The starting design was a 64-residue minibinder with two helices, both lying against an HNH nuclease domain-containing protein from Paenibacillus. All structures and binding effects described here were predicted by computation, and none was measured.

Target sequence: MRNNEVIEHQIEVFQNEEWLPIVGYEGFYEVSNLGRVKRLSNSGTCKEKILKPQFQRDGYKRVDLSKKGQKKRFPIHRLVASAFIPNPQNKEQVNHQNGNKLDNRLDNLNWMTRKENIAHAHETGLVKKNENPVIATQLDTGEQRQFKSQKEASRELGVYPKNISNVLNGRIAHVSGWSFERSSLNQKSS

Starting binder: MSPDERIARLTALMEMLMEQIREVARRMGAAGGDSSPEDERRLASLLMRLWVARQRRKAAEAAR

Backbone model:
């Protein structure tokens, strides 16, 4: 059954938009196949409202959902995939197929393992192979510097490459006042 | 069957499946985190059926 079109100028109605409940928030919120999230009306006090997405430094759109006075923030792409896409293999990540993290349409999303998502990022040019990026943290100040490779970190900080390797491998805790971490594909800062 | 008739039939099926998903989800939410394994399996089954119907409708739309 299609929804009521009573207030188009306040709630933009899109053709072929489908709405399903958000798990854990049934009766309170729904998510659409177009990546919108709405708060449902309650008896007597709240009007139905399309939530405004929030943008985070990681590039993902998020919304705050409230239940029993508790507010929690959720990435919209995960809400869409969880409501619409079967996940029998319990894959842990939701991927934007065109690489655009702002495009949360159902047709642009699929479940992936962490391993599969790394392979997809290489195909789209999001991660360059063989760079070995690192984050250096200055122990006295907390300053963090990201380098695209151990060689770049060695050059910029004046630290021998083997000492950086020894920190990364756990043989020593730090060198010349710096600690180092390997980067993560899902967080380009690691 | 014509592509338009197939699309209409699949759209009706999808609407029925979405309503069943809403009913199961409402029951699971009312259980307060104690949802039964039966409801969880039914939800997973309904989502799979909805996904398949969606893919079939897309194919019919492309054939139009």
């Amino acid at each position: 059954m299609r929804n009521n079109e009573v207030i188009e100028h306040q709630i933009e109605v899109f053709q072929n938009e489908e709405w399903l409940p958000i798990v854990g928030y049934e009766g309170f919120y729904e998510v659409s196949n177009l990546g919108r999230v709405k708060r449902l009306s309650n008896s007597g006090t709240c009007k139905e409202k399309i939530l405004k997405p929030q943008f985070q430094r990681d590039g993902y759109k998020r919304v705050d959902l409230s239940k029993k006075g508790q507010k929690k923030r959720f990435p919209i792409h995960r809400l869409v995939a969880s409501a619409f896409i079967p996940n029998p293999q319990n894959k842990e990540q939701v991927n934007h197929q065109n690489g655009n993290k702002l495009d949360n349409r159902l047709d642009n999303l699929n479940w992936m393992t962490r391993k599969e998502n790394i392979a997809h990022a290489h195909e789209t040019g999001l991660v360059k192979k063989n760079e070995n990026p690192v984050i250096a943290t200055q122990l006295d100040t907390g300053e963090q510097r990201q380098f695209k490779s151990q060689k770049e970190a060695s050059r910029e900080l004046g630290v021998y490459p083997k000492n950086i390797s020894n920190v990364l491998n756990g043989r020593i805790a730090h060198v010349s006042g710096w600690s180092f971490e390997r980067s993560s594909l899902n967080q380009k800062s690691s | 069957m014509s592509p338009d008739e197939r699309i209409a039939r699949l759209t009706a099926l999808m609407e029925m499946l979405m309503e069943q998903i809403r009913e199961v989800a409402r029951r699971m939410g009312a259980a307060g985190g104690d949802s039964s394994p039966e409801d969880e399996r039914r939800l997973a089954s309904l989502l799979m059926r909805l996904w398949v119907a969606r893919q079939r409708r897309k194919a019919a739309e492309a054939a139009r």

On the binder's first helix, Met18 rested against target Glu18 and Leu20, and Ala25 against Pro21 and Glu26. Binder Arg22 also touched Pro21 and hydrogen-bonded to the backbone of target Trp19. On the second helix, Leu47, Met48 and Trp51 gathered around Pro86 in a target loop. Further along, binder Arg54 and Arg57 formed salt bridges with target Glu18, and Lys58 formed one with Asp107.

The first variant changed alanine 59 to arginine, and computed binding stayed about level. Neither side chain made a lasting contact with the target from this spot on the second helix, so the added positive charge apparently found no partner. The starting sequence remained the working design.

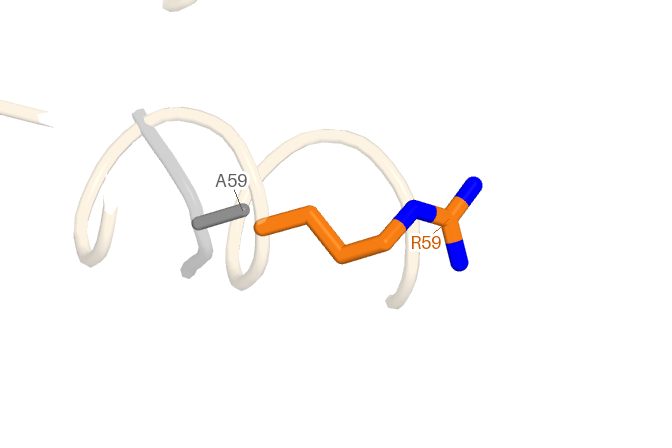
Alanine 59 to arginine, with no target residue near enough to draw; close-ups show the old side chain in gray, the new one in orange and target residues in blue. Here and below, any dashes link polar atoms that lie close in one sampled model; some don't hold up in repeat predictions, and the text doesn't count them.

Mutating methionine 1 to glutamine made predicted binding stronger. This residue sat at the binder's amino terminus and had no steady hold on the target in either form. The pose shifted, however: binder Ile21 met target Pro21, Met28 met target Glu26, and the Gly32 backbone hydrogen-bonded to target Lys68, while Arg22 lost its packing against Pro21. The new contacts may account for the gain, though they do not show how a terminal mutation brought it about. Gln1 entered the working design.

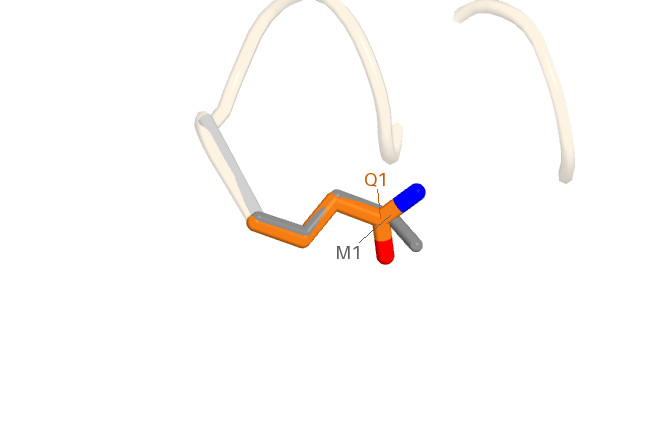
Methionine 1 to glutamine, with the old binder overlaid on the new pose and no target residue near enough to draw.

With methionine 48 changed to leucine, computed binding went down sharply. The methionine had reached from the second helix to target Pro86, whereas the variant could not be placed reliably on the target. Both side chains are hydrophobic, so shape is the likelier cause: leucine is shorter and branched, and may not fit where a slender, flexible chain did. Met48 stayed.

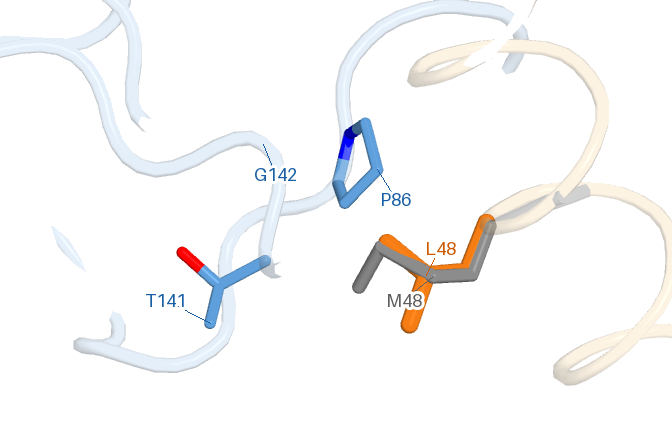
Methionine 48 to leucine, overlaid on the earlier design's pose beside target Pro86, Thr141 and Gly142.

Changing tryptophan 51 to leucine left predicted binding far weaker. In the working design, this second-helix tryptophan lay against target Ile85, Pro86, Gly142 and Gln144 and hydrogen-bonded to the Gly142 backbone, bridging two separate stretches of the target chain. Leucine kept no steady contact, and the binder adopted a different pose. It has neither the broad ring nor the hydrogen-bond donor of tryptophan, which probably explains the loss. The mutation was dropped.

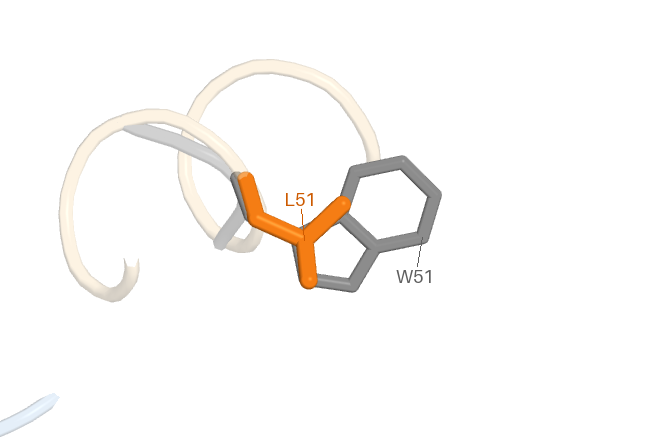
Tryptophan 51 to leucine, with the old binder overlaid on the new pose and no target residue within drawing range.

The next variant combined leucine 47 to isoleucine with glutamate 61 to phenylalanine, and computed binding went up. Both positions lay on the second helix. Leu47 had been resting on target Leu20, and Ile47 sat against Pro86 instead, while residue 61 had no stable target contact before or after. As the pose moved, the contacts recently gained by binder Ile21, Met28 and Gly32 disappeared. Isoleucine may have suited the Pro86 loop, or removing a negative charge may have helped near an acidic surface, but the two effects could not be separated. Both mutations were carried forward.

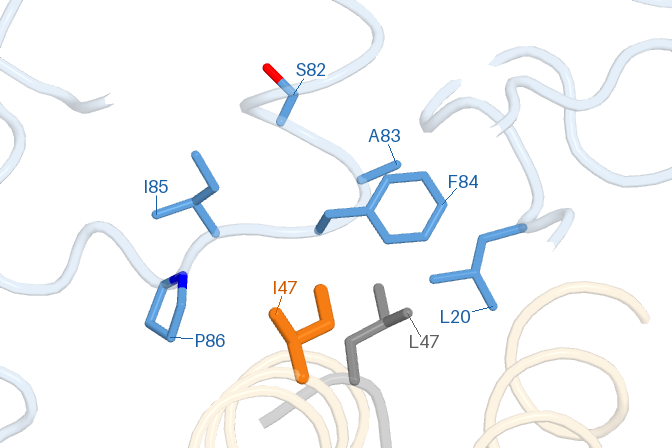
Leucine 47 to isoleucine, with target Leu20 and the stretch from Ser82 to Pro86.

Mutating arginine 57 to glutamate sent computed binding steeply down. The arginine, on the second helix, had formed a salt bridge with target Glu18, and the variant had no dependable bound arrangement. Reversing the charge presumably turned attraction into repulsion at a glutamate that binder Arg54 had also engaged from the start. Arg57 was retained.

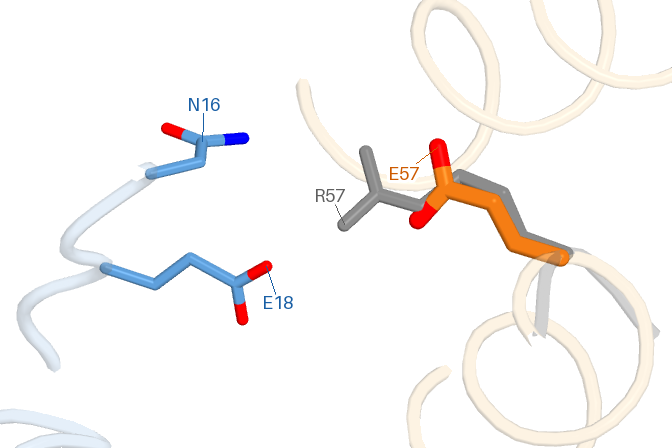
Arginine 57 to glutamate, overlaid on the earlier design's pose beside target Asn16 and Glu18.

When leucine 43 to phenylalanine was paired with alanine 59 to glutamate, predicted binding was weaker. Leu43, on the second helix, had only grazed target Val23, and the larger ring settled against it in a shifted pose. Glu59, like the alanine, had no steady partner. The extra packing does not explain a loss; the shift or the added negative charge might, but neither mutation was tested alone. Both were set aside.

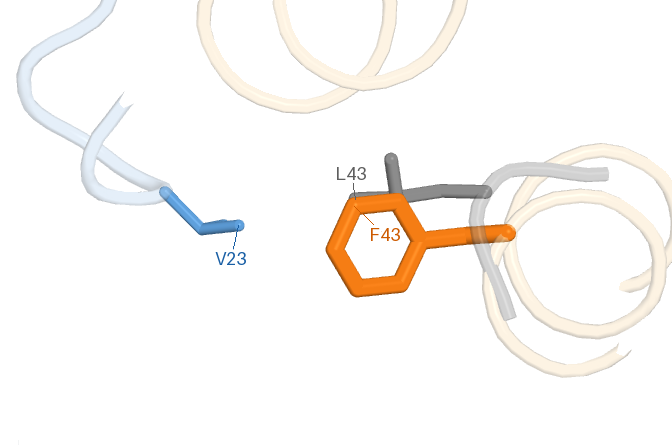
Leucine 43 to phenylalanine, with target Val23.

Changing arginine 64 to aspartate made little difference to computed binding. The pose moved, but the binder's carboxy-terminal residue held no lasting contact with either charge. Set beside the result at position 57, this suggested that the cost of a charge reversal depended on its surroundings. The working design kept Arg64.

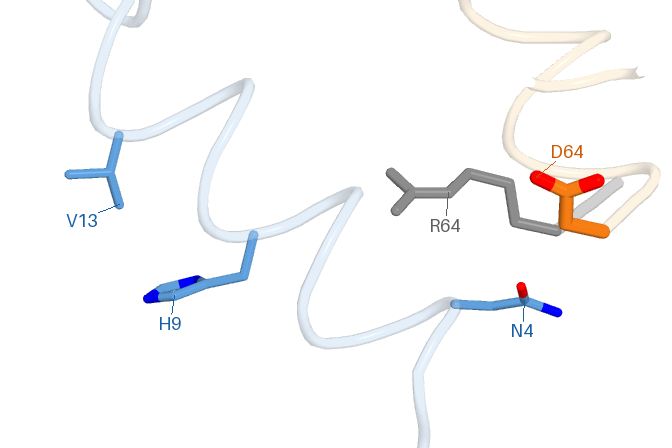
Arginine 64 to aspartate, with target Asn4, His9 and Val13.

A variant taking phenylalanine 61 to tryptophan had about the same predicted binding as the working design. The larger ring reached target Gln10 and Phe14, where phenylalanine had made no steady contact. These residues lay outside the main site, and touching them seemed to add little. Phe61 remained.

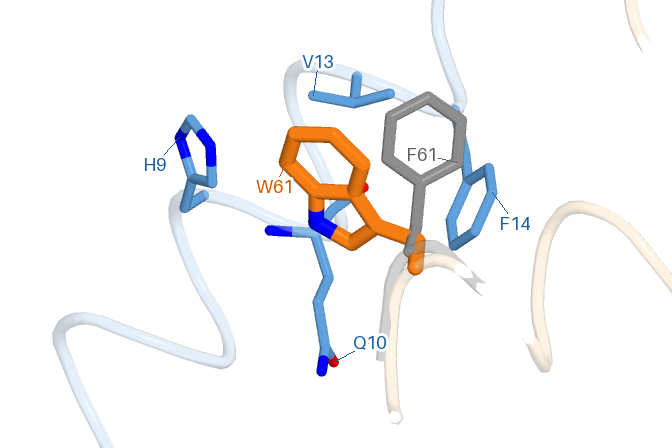
Phenylalanine 61 to tryptophan, with the old binder overlaid on the new pose near target His9, Gln10, Val13 and Phe14.

On mutating methionine 48 to glutamine, computed binding went up. Glutamine preserved the packing against target Pro86 and added a hydrogen bond to the backbone of target Thr141. In the adjusted pose, binder Ile21 regained Pro21, and Met28 and Leu43 met target Glu26, while Met18 left Leu20 and Ile47 left Pro86. Like methionine, and unlike leucine, glutamine has a flexible stem that is unbranched at the gamma carbon. It plausibly fitted the same space while offering an amide to the nearby backbone. Gln48 joined the working design.

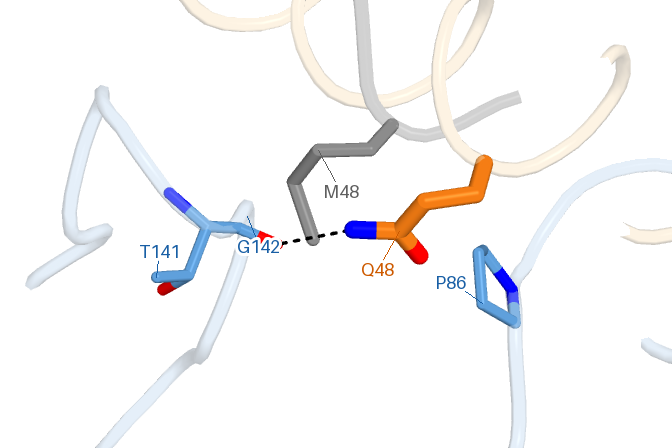
Methionine 48 to glutamine, with target Pro86, Thr141 and Gly142.

Alanine 25 to proline gave weaker predicted binding. The alanine had sat against target Pro21, whereas the proline touched Glu26 and the pose shifted. Binder Ile21, Met28 and Leu43 lost their packing, although Met18 recovered target Leu20, and Arg22 touched Pro21 and formed a salt bridge with target Glu30. Proline lacks the backbone hydrogen that a helix uses for bonding, so it may have distorted the first helix at a cost the new contacts could not repay. Ala25 was kept.

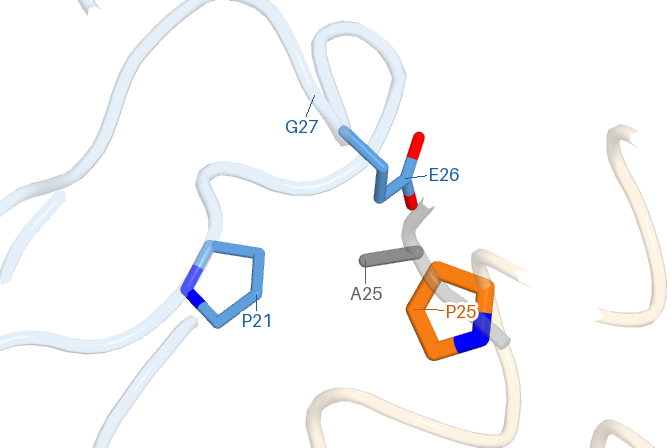
Alanine 25 to proline, with target Pro21, Glu26 and Gly27.

After lysine 58 was changed to phenylalanine, computed binding went down. In the working design, this second-helix lysine formed salt bridges with both target Asp107 and Glu181. Phenylalanine traded them for contact with target Phe14, and the pose moved. Binder Gln48 lost its hydrogen bond to Thr141, and Trp51 lost both its bond to Gly142 and its packing there. The lysine therefore seemed to help hold the helix in register as well as supply charge, and it stayed.

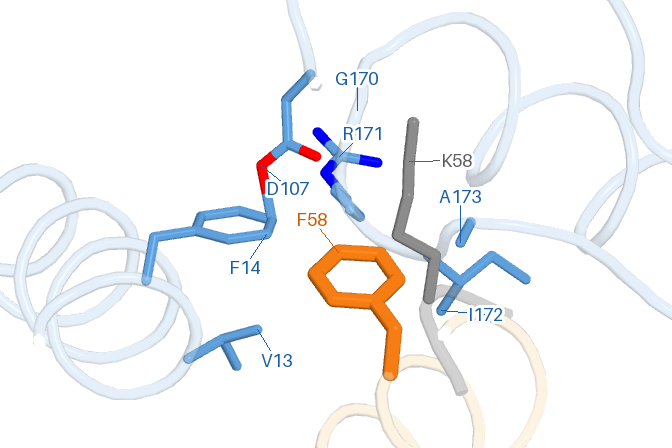
Lysine 58 to phenylalanine, with target residues including Phe14, Asp107 and Gly170 through Ala173.

Reverting glutamine 1 to methionine and glutamine 48 to methionine together made predicted binding weaker. Residue 1 again had no stable contact. Met48 still touched target Pro86 but lacked the bond to Thr141. With the accompanying shift, binder Trp51 let go of Gly142 and Leu43 of Glu26, while Met18 and Ile47 returned to target Leu20 and Pro86, respectively. The lost backbone hydrogen bonds are a plausible cause, and the result agreed with the earlier single mutations, but this variant could not apportion the loss. Both glutamines were retained.

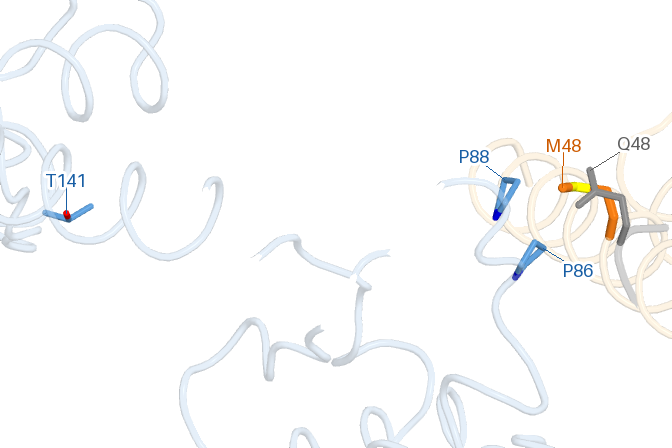
Glutamine 48 to methionine, with target Pro86, Pro88 and Thr141.

With arginine 22 mutated to glutamate, predicted binding was much weaker. This first-helix arginine had no persistent contact in the working design, yet the variant yielded no trustworthy pose, so the contacts alone do not explain the result. Arg22 had reached target Trp19 in the starting design and Glu30 in the Pro25 variant, which suggests that a glutamate here could be repelled by Glu30. The mutation was discarded.

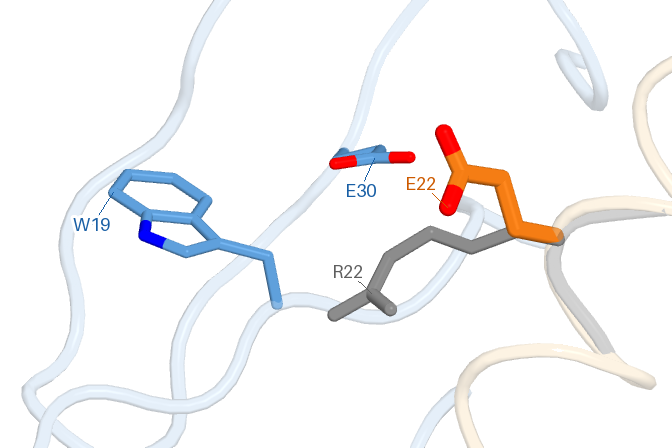
Arginine 22 to glutamate, overlaid on the earlier design's pose beside target Trp19 and Glu30.

Changing alanine 59 to phenylalanine left computed binding essentially unchanged. By now Ala59 lay against target Ala173. The ring instead met target Leu139 and Ser179, and binder Ala63 lost its own contact with Ala173. The exchange appeared roughly even, and Ala59 stayed.

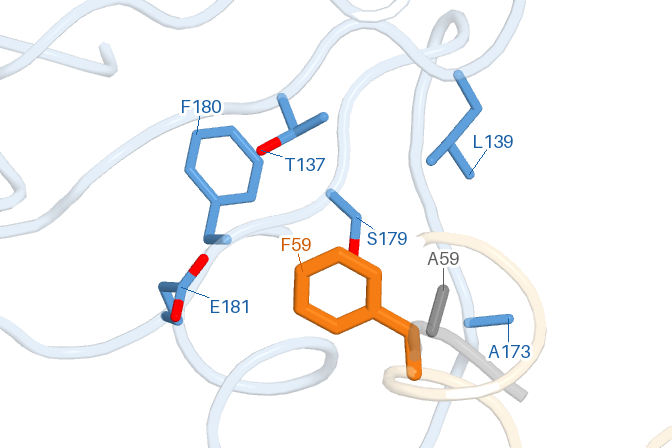
Alanine 59 to phenylalanine, with target residues including Leu139, Ala173 and Ser179.

The best design overall carried methionine 1 to glutamine, leucine 47 to isoleucine, methionine 48 to glutamine and glutamate 61 to phenylalanine. Its predicted binding was far stronger than that of the starting design, and its interface was modelled with confidence.

Final binder: QSPDERIARLTALMEMLMEQIREVARRMGAAGGDSSPEDERRLASLIQRLWVARQRRKAAFAAR

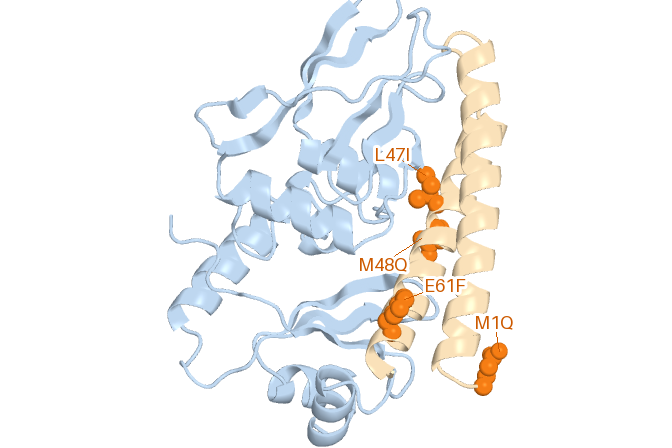
The whole final complex, with the target in pale blue, the binder in pale orange and the side chains that differ from the start as orange spheres.

Against this target, the predictions favored a binder anchored through its second helix. At position 51 they favored tryptophan, a broad ring able to cover target Ile85 and Pro86 while bonding to the Gly142 backbone. At position 48 they favored a flexible side chain with a polar tip, with glutamine reaching both Pro86 and the Thr141 backbone. Leucine was strongly disfavored at both positions.

Around that anchor, the favored design set positive side chains against the target's acids: Arg54 at Glu18, Arg56 at Asp140, and Lys58 at Asp107 and Glu181, although only the lysine was tested by mutation. Arginine was also much preferred to glutamate at positions 22 and 57, even though neither held a steady contact in the final pose. The first helix supplied nonpolar packing, with Met18, Ile21, Ala25 and Met28 lying along target Glu18, Leu20, Pro21 and Glu26. Gln1, and Ile47 with Phe61 as a pair, were favored for less clear reasons. Larger side chains at position 59, or tryptophan at 61, brought no computed gain. The predictions argued against acidic residues at 22 and 57, proline at 25, and trading the salt bridges of Lys58 for aromatic packing.